Edits to a helical minibinder against a bacterial HEPN domain-containing protein

The surface that the binder covered on its target, a bacterial HEPN domain-containing protein, was made up of a helical stretch rich in isoleucine and glutamate, the loop that followed it, and a neighbouring patch of strand carrying a phenylalanine, an alanine and a threonine. It thus offered nonpolar and acidic side chains close together. The binder was an 89-residue minibinder that met this surface with its first and third helices. Nothing here was measured at the bench: every structure and outcome was computed.

Target sequence: MIWQMGDEYAILESIKKLVISGKYRVRIHAIRHMIEEGFNETNTIEALTGNSKIIENYPDDYRCLILGNFHFAEATTSPLHTVCDYSMPDLIDIVTAYIPQKPWWITPTKRGKSS

Starting binder sequence: SKEEEEQRARVNQILLEINRAAGKLVLKYLKKYPDQVEEQRKKILKKINKLTLKKAKKNKIKEKYTKKILKHGKTAVDKAIEMYLKAQQ

Predicted starting complex, target first:
């Protein structure tokens, strides 16, 4: 079944529910970004479960890119991109996560030049 | 005040830079010396402290904020090591 654009709200709500319930796993590529870019799993969960939104959805592959924000330091927030695999009904795969940066992203929602 | 806002902005940028530096050093030295975690932790922290003092001087950071960045650097190194070791399991 092909997802419609309106289904993104339902997908996001399902992702948040599973993540809040601890029903997720973090893949190694996400962990490597965490170390290299200086954020952690707690920051990633904060970004996913707060005021987040799907900014790209690939329903044929059951993957989406979610934009959220986390507290990087006292009184400072950072945007975070998280790639989630929602193919399993009871588990979210956090495939990768990274802080959106130029030149790949002009803003957290607007891609730069294709590579 | 405007001056305090400028200080906090510079501090926040340095905190990010310290996090990234800690992560890079941990990945580099724990990969090379996986059986020397505590020894490498001490060396990495020494490098991070030197980097903090250099950045604080260059950016004219007030002493009270420099102390906060030094404390942050300890945490950044320890968290990076923790994540690295978990990833090896």
């Amino acid at each position: 079944m092909i997802w419609q654009m309106g289904d993104e709200y339902a997908i996001l709500e399902s992702i948040k529910k599973l993540v809040i319930s601890g029903k997720y796993r973090v893949r190694i590529h996400a962990i490597r970004h965490m170390i290299e870019e200086g954020f952690n799993e707690t920051n990633t969960i904060e970004a996913l479960t707060g005021n987040s939104k799907i900014i790209e959805n690939y329903p044929d592959d059951y993957r989406c890119l979610i934009l959220g924000n986390f507290h990087f330091a006292e009184a400072t927030t950072s945007p975070l991109h998280t790639v989630c695999d929602y193919s399993m009904p009871d588990l979210i795969d956090i495939v990768t996560a990274y802080i959106p940066q130029k030149p790949w992203w002009i803003t957290p929602t607007k891609r730069g030049k294709s590579s | 005040s405007k001056e305090e806002e400028e200080q906090r902005a510079r501090v926040n940028q340095i905190l990010l830079e310290i996090n990234r530096a800690a992560g890079k050093l941990v990945l580099k030295y724990l990969k090379k010396y996986p059986d020397q975690v505590e020894e490498q932790r001490k060396k990495i922290l020494k490098k991070i402290n030197k980097l903090t003092l250099k950045k604080a001087k260059k950016n004219k950071i007030k002493e009270k904020y420099t102390k906060k960045i030094l404390k942050h650097g300890k945490t950044a190194v320890d968290k990076a090591i923790e994540m690295y070791l978990k990833a090896q399991q």

In the starting model, Asn12 on the binder's first helix lay against target Thr76 and hydrogen-bonded to it. Binder Leu16 and Asn19 rested on target Phe72, and Asn19 also formed a hydrogen bond with the backbone of target Gly38. Farther along, binder Arg20 touched target Glu37, and binder Leu27 covered target Ile35 and Glu36. From the third helix, binder Met83 sat against target Met34, Ile35 and Asn40, while binder Ala87 met target Ile31. Each round made an edit to the baseline, meaning the best design up to that point.

Round 1 tried L15F, and predicted binding was essentially unchanged. Leu15, on the binder's first helix, had only grazed target Phe72 and Ala73, and the phenylalanine that replaced it made no lasting contact. An aromatic ring near another aromatic ring can stack, but no such pairing appeared here. The starting design remained the baseline.

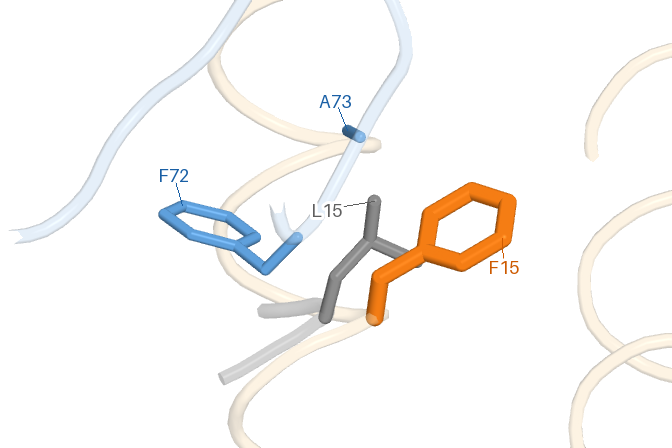
The L15F edit beside target Phe72 and Ala73, with the old side chain in gray, the new one in orange and the target's residues in blue. Here and below, any dashes link polar atoms that lie close in one sampled model; the text follows the consensus of the predictions, so the two can differ.

In round 2, N12D was predicted to boost binding. Binder Asp12 kept the hydrogen bond and close contact that asparagine had made with target Thr76, and it also settled against target Ala73. Elsewhere, binder Met83 lost touch with target Asn40. Aspartate has nearly the shape of asparagine, but its carboxylate is a stronger hydrogen-bond acceptor, which may have suited the threonine better without disturbing the fit. The edit was carried forward.

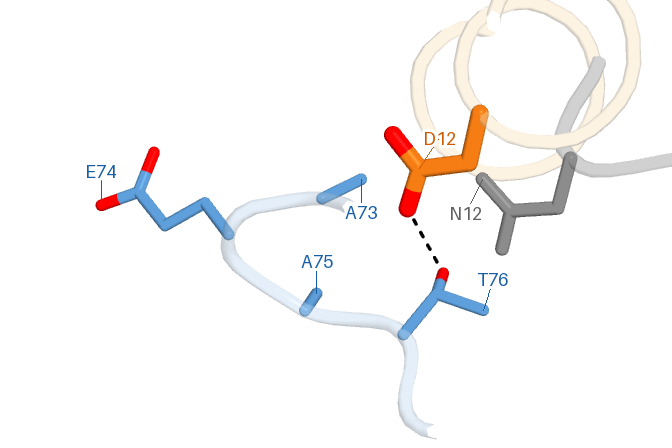
The N12D edit with target Ala73, Glu74, Ala75 and Thr76.

Round 3 changed the same position with D12L, and the variant was expected to be a far weaker binder. Where Asp12 had held the binder against target Ala73 and Thr76, the leucine version could not be placed on the target reliably. Leucine branches much as aspartate does but has no polar tip, so the loss of the hydrogen bond was a likely cause. The baseline kept Asp12.

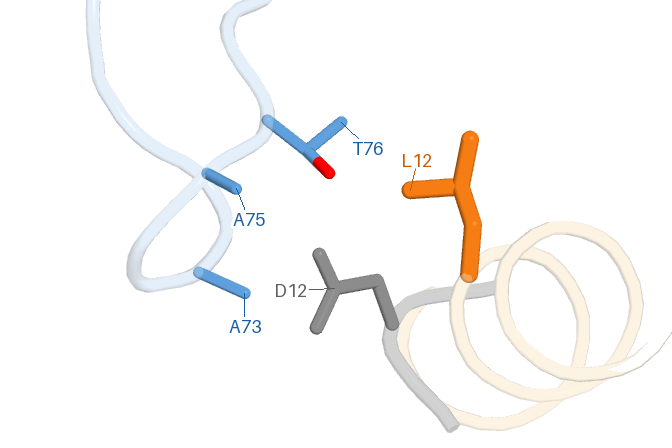
The D12L edit with target Ala73, Ala75 and Thr76.

With K79Q in round 4, predicted binding was improved. Lys79, on the binder's third helix, had made no consistent contact, whereas glutamine formed a hydrogen bond to Asn40 in the target's loop. Binder Met83 also regained its contact with that asparagine, and binder Lys86 formed a salt bridge with target Glu41. Amide side chains pair readily because each can both donate and accept, and this pairing may have helped seat the third helix. Gln79 joined Asp12 in the baseline.

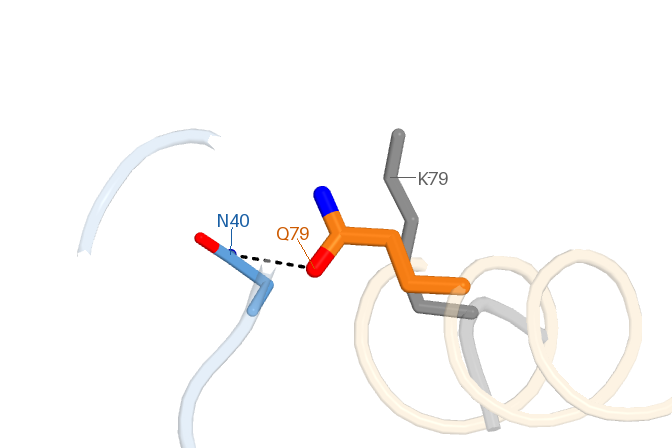
The K79Q edit with target Asn40.

The edit in round 5, R20E, was predicted to impair binding severely. In the baseline, Arg20 on the binder's first helix lay along target Glu37 and hydrogen-bonded to its backbone. With glutamate there, the model gave no trustworthy arrangement of the complex. The edit removed a hydrogen-bond donor and put a negative charge near target Glu36 and Glu37, so repulsion probably compounded the loss. It was not kept.

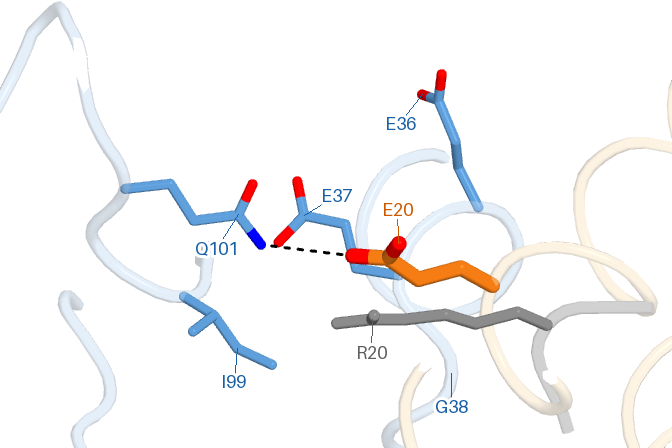
The R20E edit with target Glu36, Glu37, Gly38, Ile99 and Gln101.

Round 6 made R20A, and this design was predicted to bind more weakly. Binder Ala20 still touched target Glu37, but the hydrogen bond to its backbone was gone, as was the salt bridge from binder Lys86 to target Glu41. The penalty was smaller than for glutamate, which suggested that losing the arginine had a cost of its own and that reversing the charge added to it. Arg20 stayed in the binder.

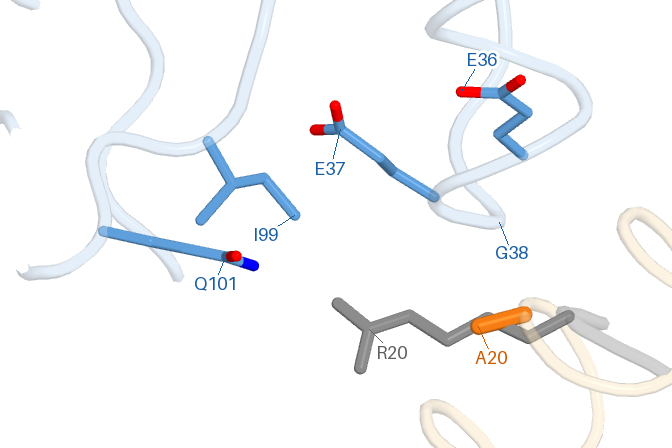
The R20A edit with target Glu36, Glu37, Gly38, Ile99 and Gln101.

R8K, in round 7, left predicted binding about where it had been. Position 8 lay early in the binder's first helix, near target Glu74 and Ala75, but neither arginine nor lysine engaged the target in a sustained way. Exchanging one long, positive side chain for another outside the contact area apparently mattered little, and the edit was not adopted.

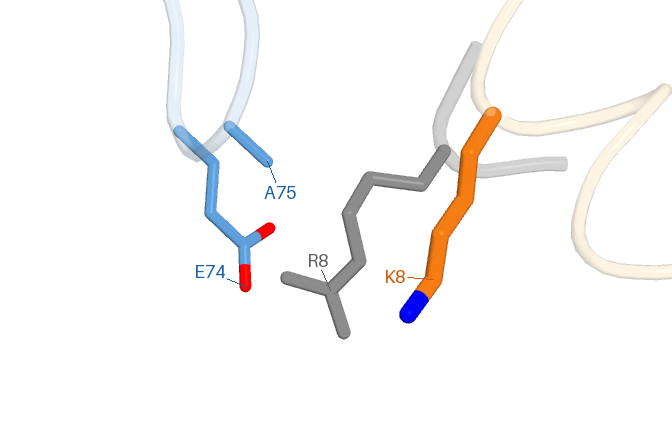
The R8K edit with target Glu74 and Ala75.

Round 8 introduced L27I, which was predicted to make little difference to binding. Binder Leu27 had spanned target Ile35 and Glu36, while isoleucine reached only Ile35, and binder Ala87 slipped away from target Ile31. The contacts did not explain why these losses cost so little, although a similarly sized aliphatic group on the target's Ile35 may have been enough. The baseline retained leucine.

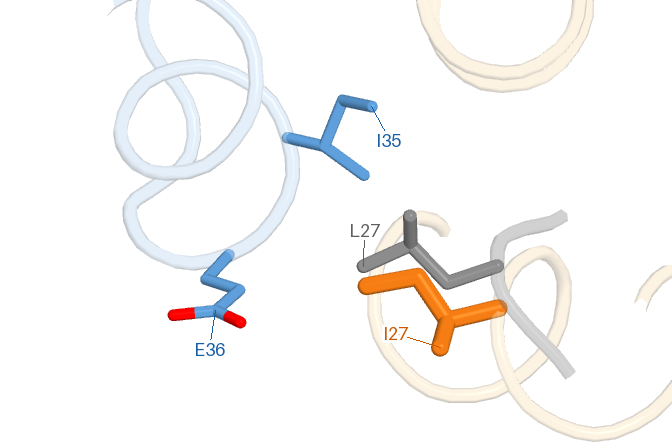
The L27I edit with target Ile35 and Glu36.

In round 9, G23T was predicted to diminish binding sharply. Gly23, on the binder's first helix, had just brushed target Ile35, and the threonine variant had no dependable bound position. A faint contact from glycine can mean that the backbone lies so near the target that little else fits. Threonine branches right beside the backbone and probably crowded the target's helix. The glycine was kept.

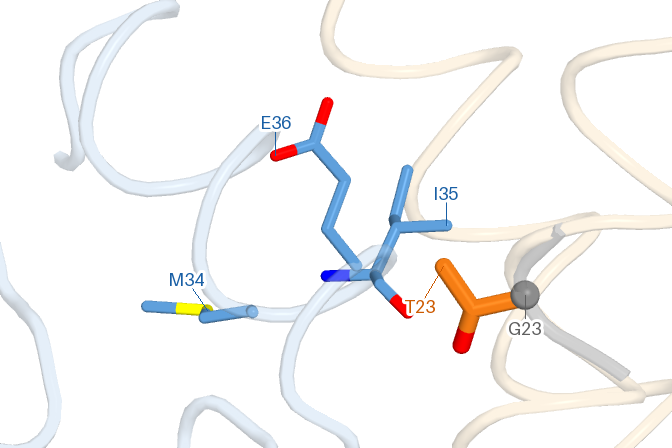
The G23T variant laid onto the baseline's pose, with target Met34, Ile35 and Glu36.

Round 10 tested L15Y, with no appreciable change in predicted binding. In this baseline, binder Leu15 rested against target Phe72, whereas tyrosine made only glancing contact with target Ala73. Together with the earlier phenylalanine, this suggested that position 15 lay at the rim of the interface, where a larger ring was tolerated but found nothing useful to do. The baseline was unaltered.

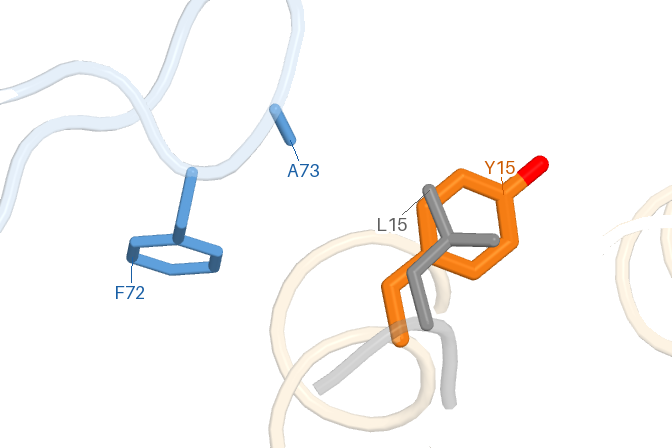
The L15Y edit with target Phe72 and Ala73.

After G23R in round 11, predicted binding was greatly reduced. The light contact between binder Gly23 and target Ile35 gave way to a complex that could not be modelled with any certainty. Arginine might seem a match for the nearby target Glu36 and Glu37, but charge helps only if the side chain has room. A small neutral residue and a long charged one had now both fared badly, which pointed to lack of space, and the binder kept Gly23.

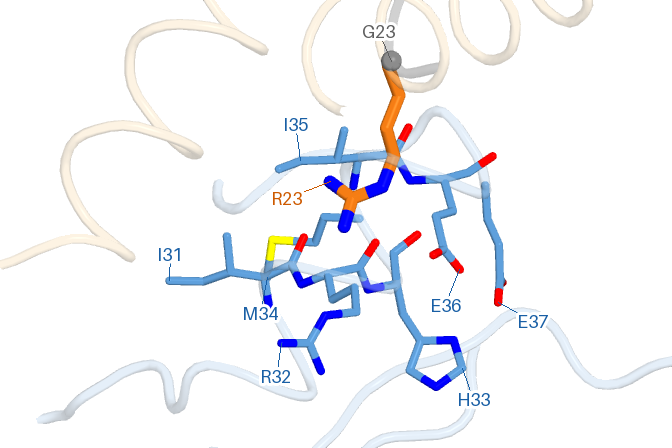
The G23R variant laid onto the baseline's pose, with the target's residues from Ile31 to Glu37.

Round 12 brought M83R, which was expected to give a much weaker binder. Met83, on the binder's third helix, had nestled against target Met34, Ile35 and Asn40, and with arginine no convincing docked structure emerged. Both side chains are long and flexible, but arginine ends in a charged group that is costly to take out of water, and this largely nonpolar site probably could not repay that cost. The edit was dropped.

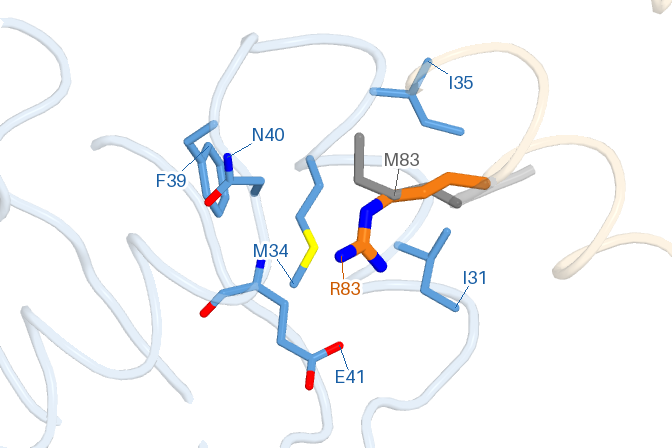
The M83R edit with target Ile31, Met34, Ile35, Phe39, Asn40 and Glu41.

In round 13, the D12M variant was predicted to bind far more weakly. Binder Asp12 had touched target Ala73 and hydrogen-bonded to target Thr76, while methionine left the binder's placement in doubt. A flexible nonpolar side chain thus did no better than branched leucine, strengthening the inference that this position needed a short, polar group. Aspartate remained in the baseline.

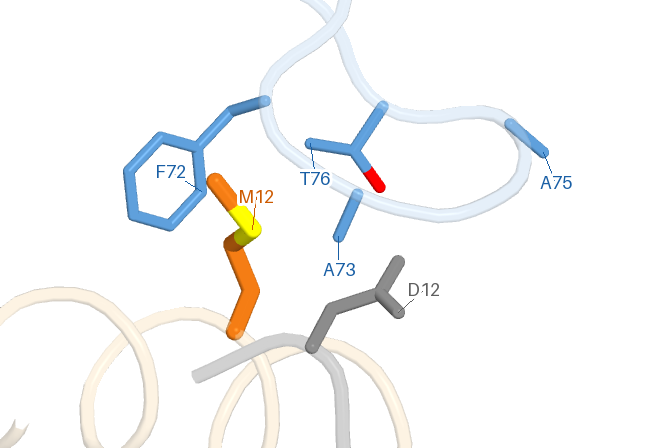
The D12M edit with target Phe72, Ala73, Ala75 and Thr76.

M83I, the edit in round 14, was predicted to impair binding heavily. Binder Ile83 still touched target Met34, Ile35 and Asn40, so its own contacts did not account for the result. The differences lay elsewhere: binder Arg20 exchanged its hydrogen bond to the backbone of target Glu37 for one to target Gln101, binder Lys86 lost its salt bridge with target Glu41, and binder Ala87 left target Ile31. The shorter, branched isoleucine may have shifted the way both helices sat. Nonpolar character alone did not seem sufficient, and methionine was retained.

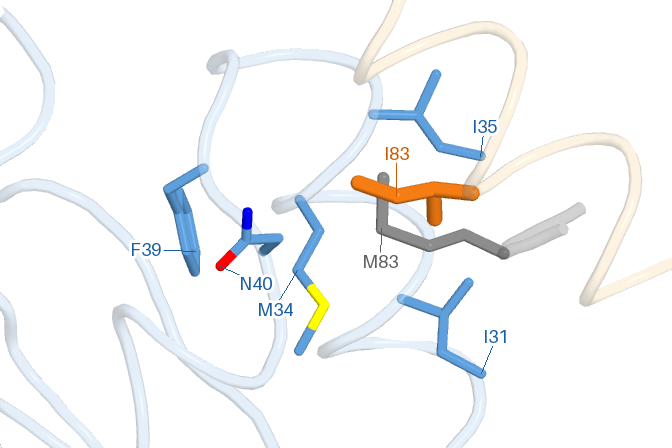
The M83I edit with target Ile31, Met34, Ile35, Phe39 and Asn40.

Round 15 made A87M, and the design was predicted to bind more tightly. Near the end of the binder's third helix, Ala87 had been touching target Ile28 and Ile31. Methionine preserved those contacts and extended to target Arg32. Its longer, pliable side chain probably covered more of the nonpolar surface formed by the isoleucines and the arginine's hydrocarbon stem. Met87 entered the baseline alongside Asp12 and Gln79.

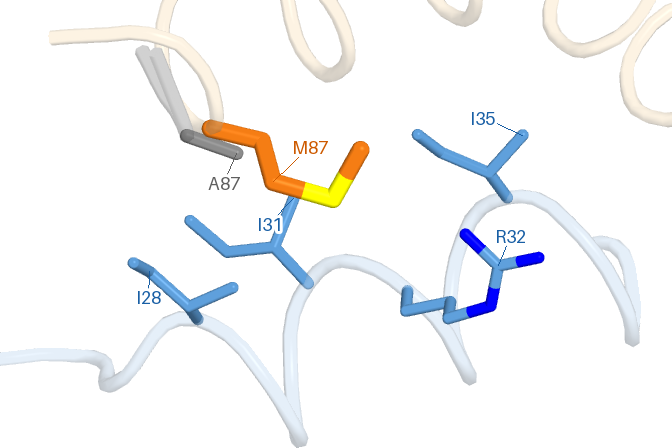
The A87M edit with target Ile28, Ile31, Arg32 and Ile35.

With L27Y in round 16, predicted binding was reduced. Binder Tyr27 stayed on target Ile35 but lost leucine's contact with target Glu36, while binder Met83 picked up target Ile31. Isoleucine at position 27 had given up the same Glu36 contact without a penalty, so the bulk or the hydroxyl of tyrosine was the likelier cause. The binder kept Leu27.

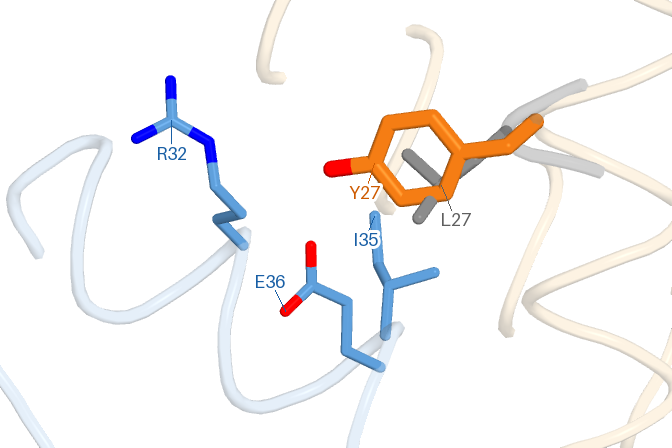
The L27Y edit with target Arg32, Ile35 and Glu36.

Round 17 repeated R20A on the baseline that now carried Met87, and it was again predicted to diminish binding. Alanine touched target Glu37 without bonding to its backbone, and binder Lys86 lost both its salt bridge with target Glu41 and its contact with target Ile31. New contacts from binder Lys24 to target Glu36 and from binder Met87 to target Ile35 apparently did not make up the difference. The edit was not carried forward.

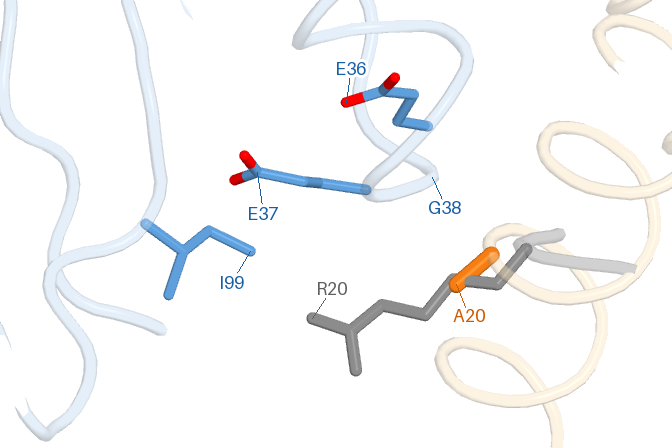
The R20A edit with target Glu36, Glu37, Gly38 and Ile99.

The best design overall was the one from round 15, combining N12D, K79Q and A87M. It was expected to be a far stronger binder than the starting design, and its interface was modelled with confidence.

Final binder sequence: SKEEEEQRARVDQILLEINRAAGKLVLKYLKKYPDQVEEQRKKILKKINKLTLKKAKKNKIKEKYTKKILKHGKTAVDQAIEMYLKMQQ

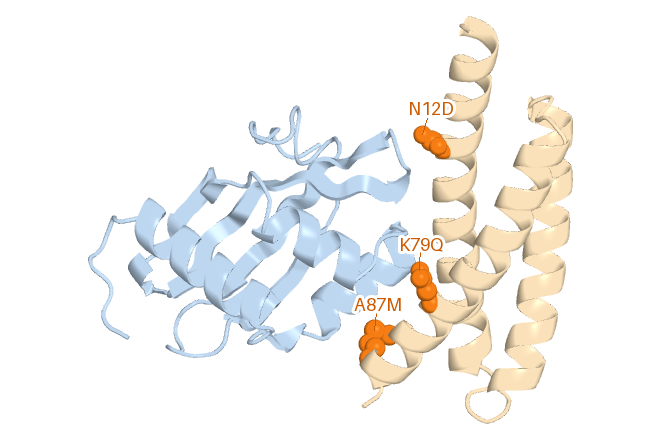
The whole final complex, with the target in pale blue, the binder in pale orange and the side chains that differ from the start as orange spheres.

On the binder's first helix, the predictions favored a short hydrogen-bond acceptor at position 12 facing target Thr76, with aspartate ahead of asparagine, and arginine at position 20 to reach the backbone of target Glu37. They favored glycine at position 23, where space appeared tight, and leucine or isoleucine at position 27 over target Ile35. Binder Leu16 on target Phe72 and binder Asn19 on the backbone of target Gly38 were present in both the starting and final interfaces, although neither was tested. The edits at binder positions 8 and 15 made little difference.

On the third helix, the predictions favored methionine at both 83 and 87, lying along the target's nonpolar strip of Ile28, Ile31, Met34 and Ile35, with binder Lys86 paired to target Glu41. Glutamine was preferred to lysine at binder position 79, although its hydrogen bond to target Asn40 was not among the final model's contacts. The binder residues they argued against were nonpolar ones at 12, an acid or alanine at 20, added bulk at 23, tyrosine at 27, and a charged or branched replacement for the methionine at 83.